Engineer: A tryptophan on one of the target's helices stands out at this site, with a second one three residues along. The target is a DUF6221 family protein from an unclassified Streptomyces: MDTVMLVEFLRARLDEDEATARAVQDRSAPFDGQWEADSNTALRTANGHVLAHLPDGRPFKPGVLNHLARHDPARALQQTTALRAIANVHGRIGSHDWEDWLNNEPDARKRGCLECGPHAGYNGNPEGWCQTIRLLASVWSGHPDYQQEWAP

The starting design is a 64-residue minibinder: SSEEEKERMLALIAKALKADVTVNENGNKVYHIKADISPERLKEIADKAAKKLGLEKILYVKVN

Computed backbone of the complex, before any changes:
Amino acid sequence: MDTVMLVEFLRARLDEDEATARAVQDRSAPFDGQWEADSNTALRTANGHVLAHLPDGRPFKPGVLNHLARHDPARALQQTTALRAIANVHGRIGSHDWEDWLNNEPDARKRGCLECGPHAGYNGNPEGWCQTIRLLASVWSGHPDYQQEWAP
Amino acid sequence: SSEEEKERMLALIAKALKADVTVNENGNKVYHIKADISPERLKEIADKAAKKLGLEKILYVKVN
Repeated sequence: MDTVMLVEFLRARLDEDEATARAVQDRSAPFDGQWEADSNTALRTANGHVLAHLPDGRPFKPGVLNHLARHDPARALQQTTALRAIANVHGRIGSHDWEDWLNNEPDARKRGCLECGPHAGYNGNPEGWCQTIRLLASVWSGHPDYQQEWAP
Repeated sequence: SSEEEKERMLALIAKALKADVTVNENGNKVYHIKADISPERLKEIADKAAKKLGLEKILYVKVN
């Protein structure tokens, strides 16, 4: 039960997403991670390299290639960078009660996100995770390491 | 981490005491306390804060 801190969970998931996106990178083509749909027939890199097509020129179901191109590795890296920054800002927990701090009298109910302020503590989550970081973690609520006490 | 928390707590104390902060000629912060607080209570807070921060003292002036 040593709780993997919510922010550690998030960083691990973001590391996985980053690594997946970076594995697509080709050092000889600066746009390898930028994808385009060629109508409904082919997925291409921005410099024209074909990534996927169906046999005999068959089209994909409408919208499939546009979805894939919209969620390309370049976007995934930008997204991961932004989400990591959010996790770093909201993953810092501390006391908001200076009087208790001066008197060495900590009160877990007064711990909370340094950005958002204190949140009511809960017996199963004394760390005081804010709504923002809980919502962010919920992206991976299906992950086997996800803990239900993080639910927003 | 520990130094960041100390700085944050000092800022919270300054806010609660309605303090304005200046920097004197020696580069030290001076807290100008505007809160309606007794001199005795203010000294107690300042002494405890200095101890928590590892400082000999905290420089302050009670404005009112």

How do they meet?

Analyst: Every structure and binding effect here is computed rather than measured. That tryptophan is the target's W98, surrounded by the binder's M9, L12, I13 and A16 from helix 1 and I45 from helix 2. The target's W101 and L102 extend this nonpolar patch.

Engineer: What does the first trial, K6I+L12I+I13D+A49P, do?

Analyst: Predicted affinity falls sharply, and no reliable pose emerges. The binder's I13 lies against the target's W98 and L102, so aspartate would put charge on a greasy surface. Proline may also disrupt helix 2, though neither explanation is tested alone.

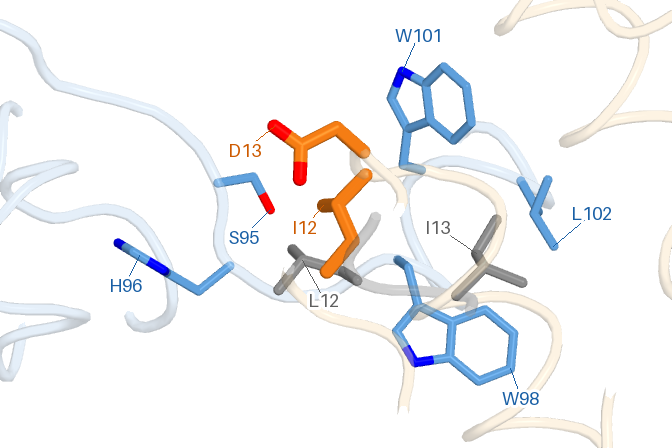
I13D and L12I overlaid on the earlier pose near H96, W98 and L102, with old side chains gray, new ones orange and target residues blue. Throughout, dashed lines are the polar contacts of just the one model drawn; the text counts only contacts that most of the models share.

Engineer: And I13L+N24D+K52I+L59V?

Analyst: It ranks far lower, with no dependable placement. The binder's K52, on helix 2, rests against the target's W101 and L102 and hydrogen-bonds to N104 and the W101 backbone. Isoleucine cannot supply those bonds, a plausible cost.

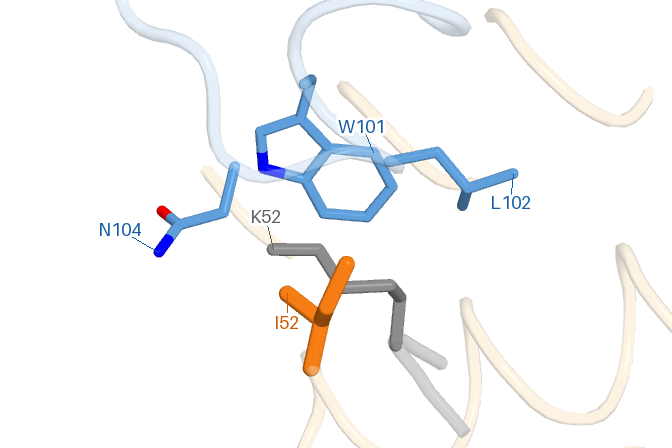
K52I beside the target's W101, L102 and N104.

Engineer: What about A16L+I37L+K52A?

Analyst: It is predicted to bind much worse, and its position is unresolved. Alanine removes the reach and amino group of the binder's K52, while leucine at 16 may crowd the target's W98.

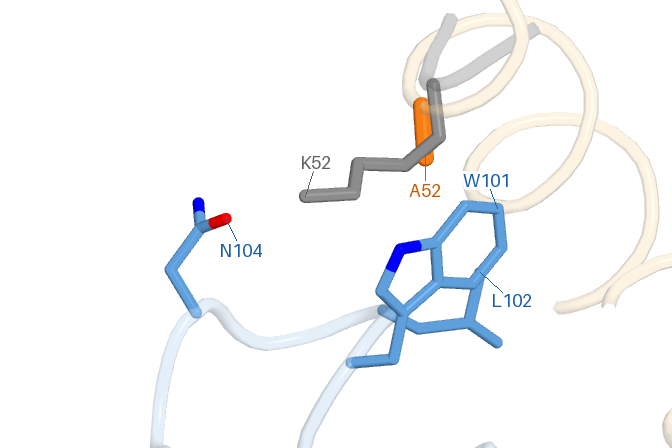
K52A overlaid on the earlier pose near the target's W101, L102 and N104.

Engineer: How does M9L+L12E+I45F fare?

Analyst: It is computed to be strongly unfavorable, leaving the docking uncertain. All three original side chains touch the target's W98. Branching, charge and bulk arrive around that ring together, and any could spoil the fit.

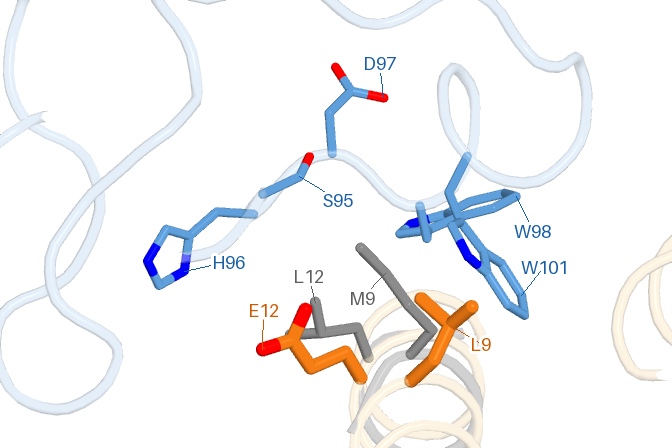
M9L and L12E overlaid on the earlier pose near the target's H96, W98 and W101.

Engineer: Next is E4V+R41E+K52R.

Analyst: Predicted affinity drops steeply, with no convincing complex. The binder's R41, on helix 2, forms a salt bridge with the target's E99, which glutamate would probably repel. That leaves it unclear whether arginine could stand in for K52.

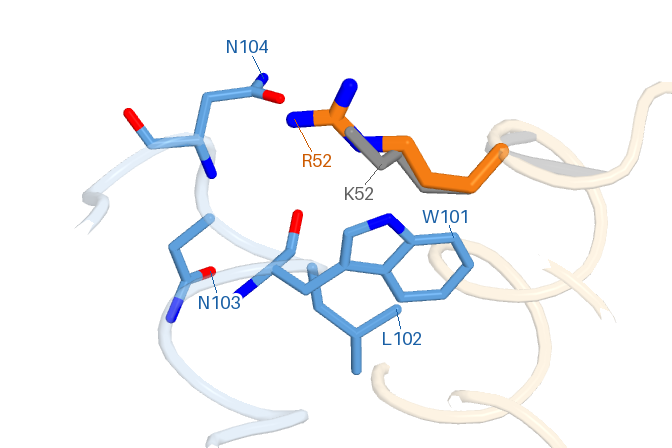
K52R overlaid on the earlier pose near the target's W101, L102 and N104.

Engineer: What happens with S2D+I13L+A16L+A49V?

Analyst: It is predicted to weaken binding greatly, and no pose is trustworthy. The binder's A16 touches the target's W98 and A49 grazes L102. Enlarging both alanines may hold the helices off the surface.

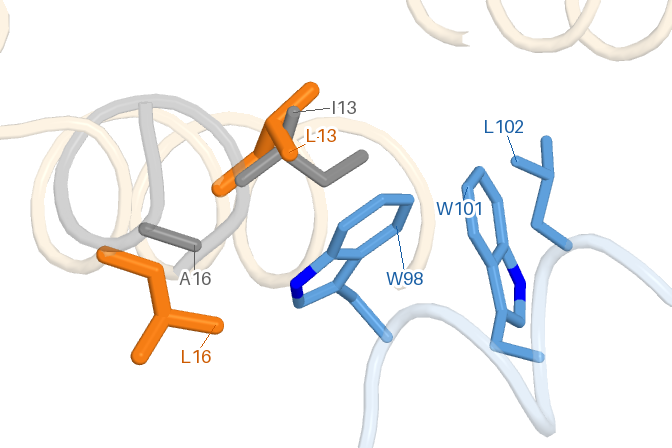
I13L and A16L beside the target's W98, W101 and L102.

Engineer: And I13M+K18E+N24D+P39D?

Analyst: Predicted affinity rises sharply, and this becomes the working design. The binder's loop residue K18 has no steady contact, whereas E18 forms a salt bridge with the target's R92. Flexible M13 keeps the W98 contact but gives up L102; D24 and D39 have no steady partners.

The pose also shifts: the binder's E5 and K6 settle against W101 and L17 against L114, while R8 leaves S95 and L114 and M9 leaves S95. The new charge pair is an attractive explanation, but no replacement is isolated.

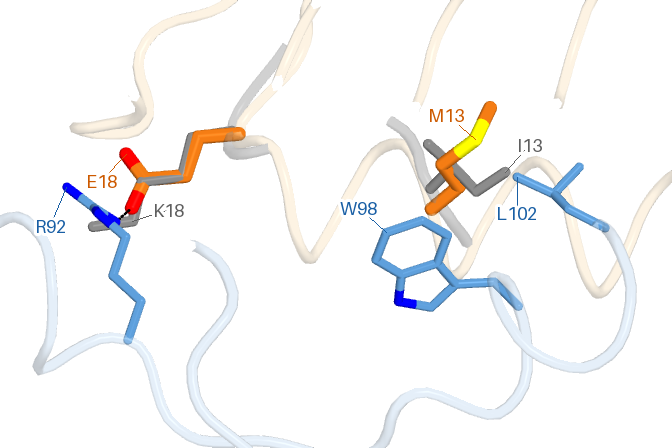
I13M and K18E near the target's R92, W98 and L102, with the old binder overlaid on the new pose.

Engineer: What does A11D+K29R+V61T do from there?

Analyst: It ranks far below the working design. These positions, on helix 1 and strands 2 and 3, have no steady target contact before or after. Yet the pose moves, restoring the binder's earlier R8 and M9 contacts while parting E5 from the target's W101, M9 from D97 and L17 from L114. The contacts do not reveal why.

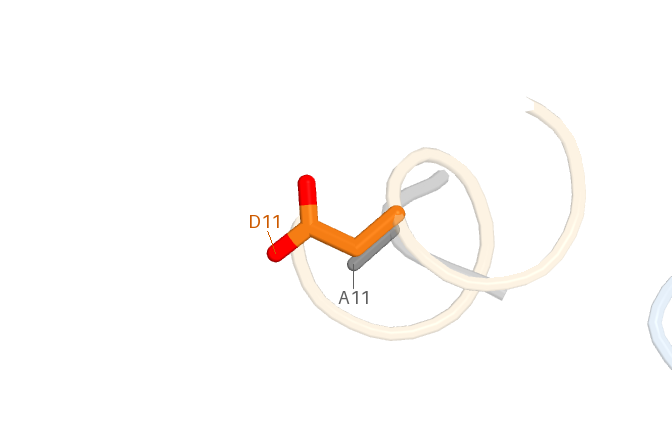
A11D, with the old binder overlaid on the new pose and no target residue close enough to draw.

Engineer: How about R41L+K52M+L53R, all on helix 2?

Analyst: It is predicted to bind far worse, with no clear pose. The binder's R41 now pairs with the target's E99 and hydrogen-bonds to the L114 and E115 backbone. Leucine cannot do that, nor can methionine reproduce K52's hydrogen bonds, so two polar anchors probably go together.

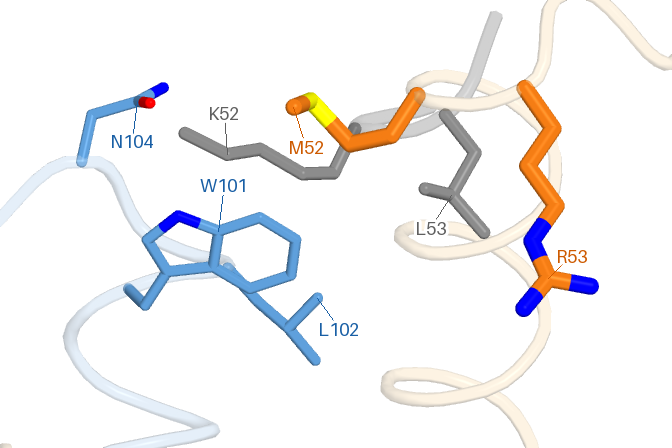
K52M and L53R overlaid on the earlier pose near the target's W101, L102 and N104.

Engineer: And E5N+L17K+D36L+A49S?

Analyst: The combination is computed to be highly unfavorable and cannot be placed reliably. The binder's loop residue D36 touches the target's N88 and V89 and forms a salt bridge with R92. Leucine removes that charge, while L17K puts a charge beside nonpolar L114. Both could contribute.

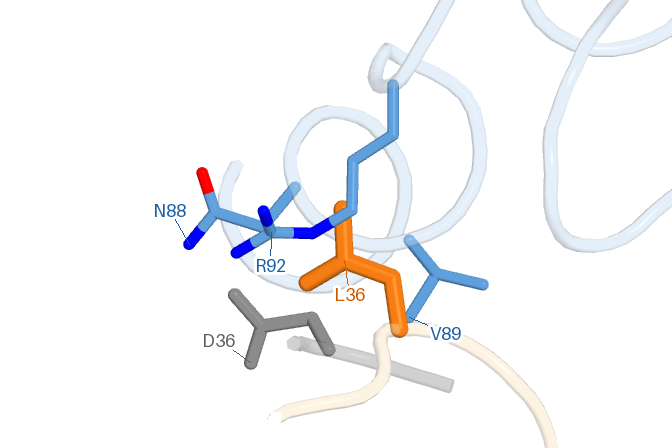
D36L overlaid on the earlier pose near the target's N88, V89 and R92.

Engineer: What comes of L17S+E18K+A49V+K52I?

Analyst: Predicted affinity falls a long way, and the arrangement is uncertain. Restoring lysine at binder position 18 removes an acidic partner for the target's R92. Serine offers L114 less surface, and K52's hydrogen-bonding group goes too, so the causes are entangled.

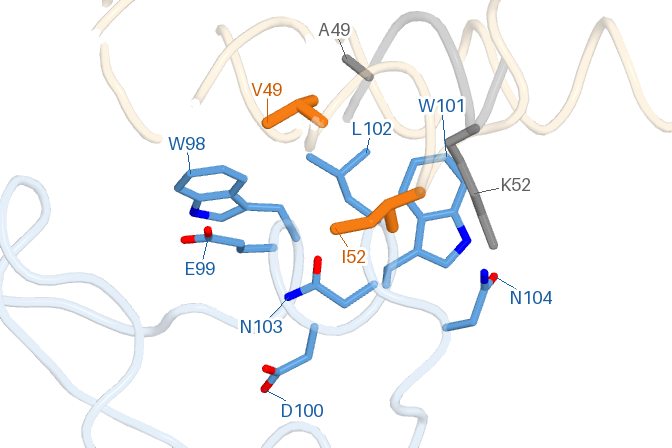
K52I and A49V overlaid on the earlier pose near the target's W101, L102 and N104.

Engineer: Then M9Q+I37W+K52E?

Analyst: It ranks much lower, without a credible pose. The binder's M9 spans the target's D97, W98 and W101, where glutamine may be too polar. Tryptophan could overfill loop position 37 against L114, and glutamate at 52 cannot donate lysine's hydrogen bonds.

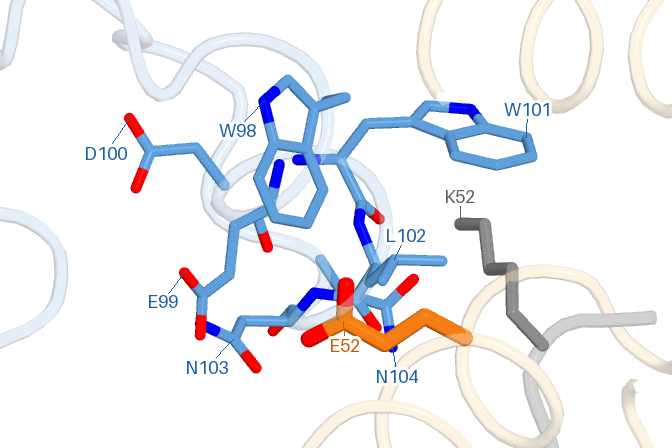
K52E overlaid on the earlier pose near the target's W101, L102 and N104.

Engineer: What about M9A+A35V+I37L+R41E?

Analyst: It is predicted to weaken binding severely, leaving no settled complex. Alanine strips away most of the binder's M9, and E41 would face the target's acidic E99 and E115. The loop replacements also reshape side chains touching R92 and L114.

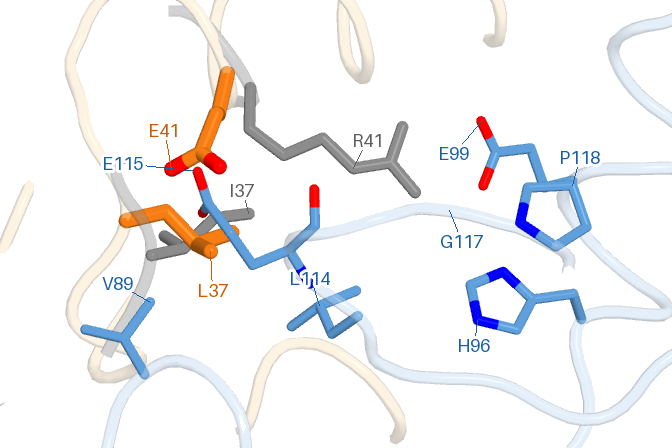
R41E and I37L overlaid on the earlier pose near the target's E99, L114 and E115.

Engineer: And D36S+R41Y+A49F?

Analyst: Predicted affinity falls markedly, in a shifted pose. The binder's F49 reaches the target's W98 and W101 as well as L102. However, S36 loses steady contact, and Y41 keeps only a hydrogen bond to E99. The binder's E4 pairs with R92 in place of E18 and D36, and L17 leaves L114. Extra nonpolar contact apparently does not offset these losses.

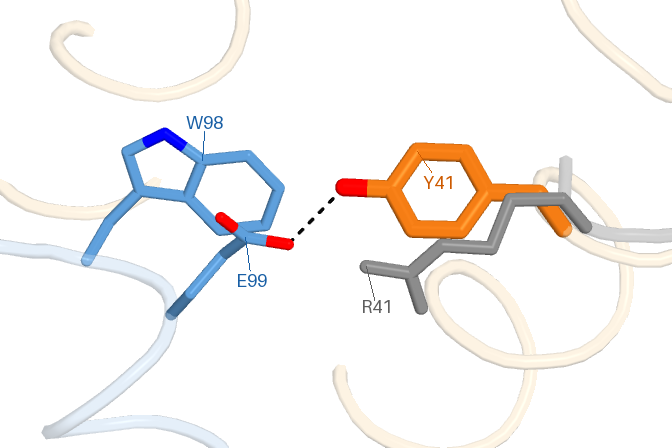
R41Y near the target's W98 and E99, with the old binder overlaid on the new pose.

Engineer: How does A11D+K15E+V61T do?

Analyst: It is predicted to bind better and becomes the working design. None of these binder positions touches the target steadily, before or after, so contacts do not explain the gain. A11D+V61T also appears in trial 8, with K29R instead of helix 1's K15E, which suggests that the accompanying replacement matters.

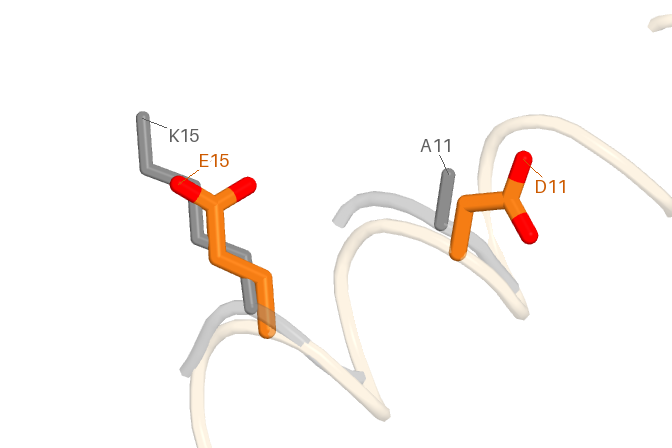
A11D and K15E, with no target residue close enough to draw.

Engineer: And M9A+K48E+K52I?

Analyst: It ranks far lower, with no reliable docking. The binder's K48, on helix 2, pairs with the target's E99, touches L102 and hydrogen-bonds to N103. Reversing its charge probably brings repulsion, on top of shortening M9 and removing K52's amino group.

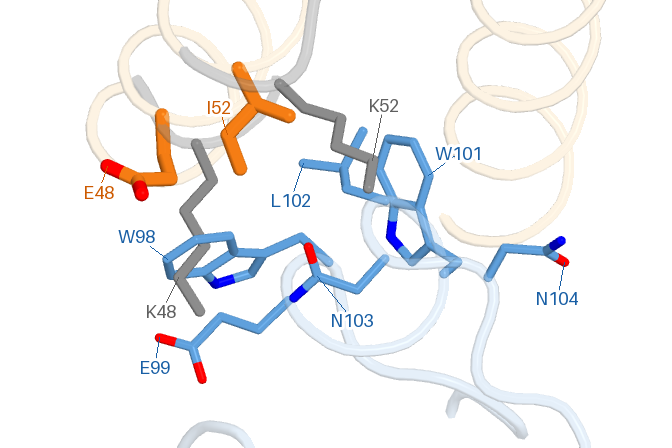
K48E and K52I beside the target's E99, W101, L102 and N103.

Engineer: Which design is best overall?

Analyst: The one carrying I13M+K18E+N24D+P39D and A11D+K15E+V61T. It ranks far above the start, with a confidently predicted interface: SSEEEKERMLDLMAEALEADVTVDENGNKVYHIKADISDERLKEIADKAAKKLGLEKILYTKVN

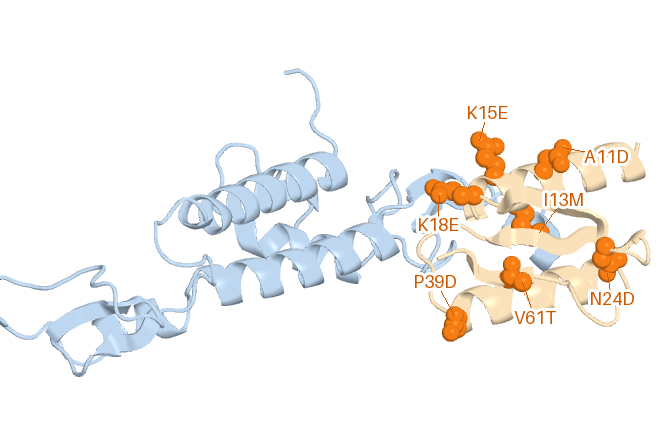
The whole final complex, with the target pale blue, the binder pale orange and side chains differing from the start as orange spheres.

Engineer: So what does this target want from a binder?

Analyst: The predictions favor nonpolar side chains around the target's W98, supplied by the binder's M9, L12, M13, A16 and I45, with small A49 against L102 and L17 and I37 against L114. Around these, they favor acidic E18 and D36 facing the target's R92, basic R41 and K48 facing E99, and K52 lying along W101 and L102 while donating hydrogen bonds.

They disfavor combinations that put charge or extra bulk around W98, replace M9 or K52, or remove those salt bridges. Since every trial mixes replacements, each single-position preference remains an inference.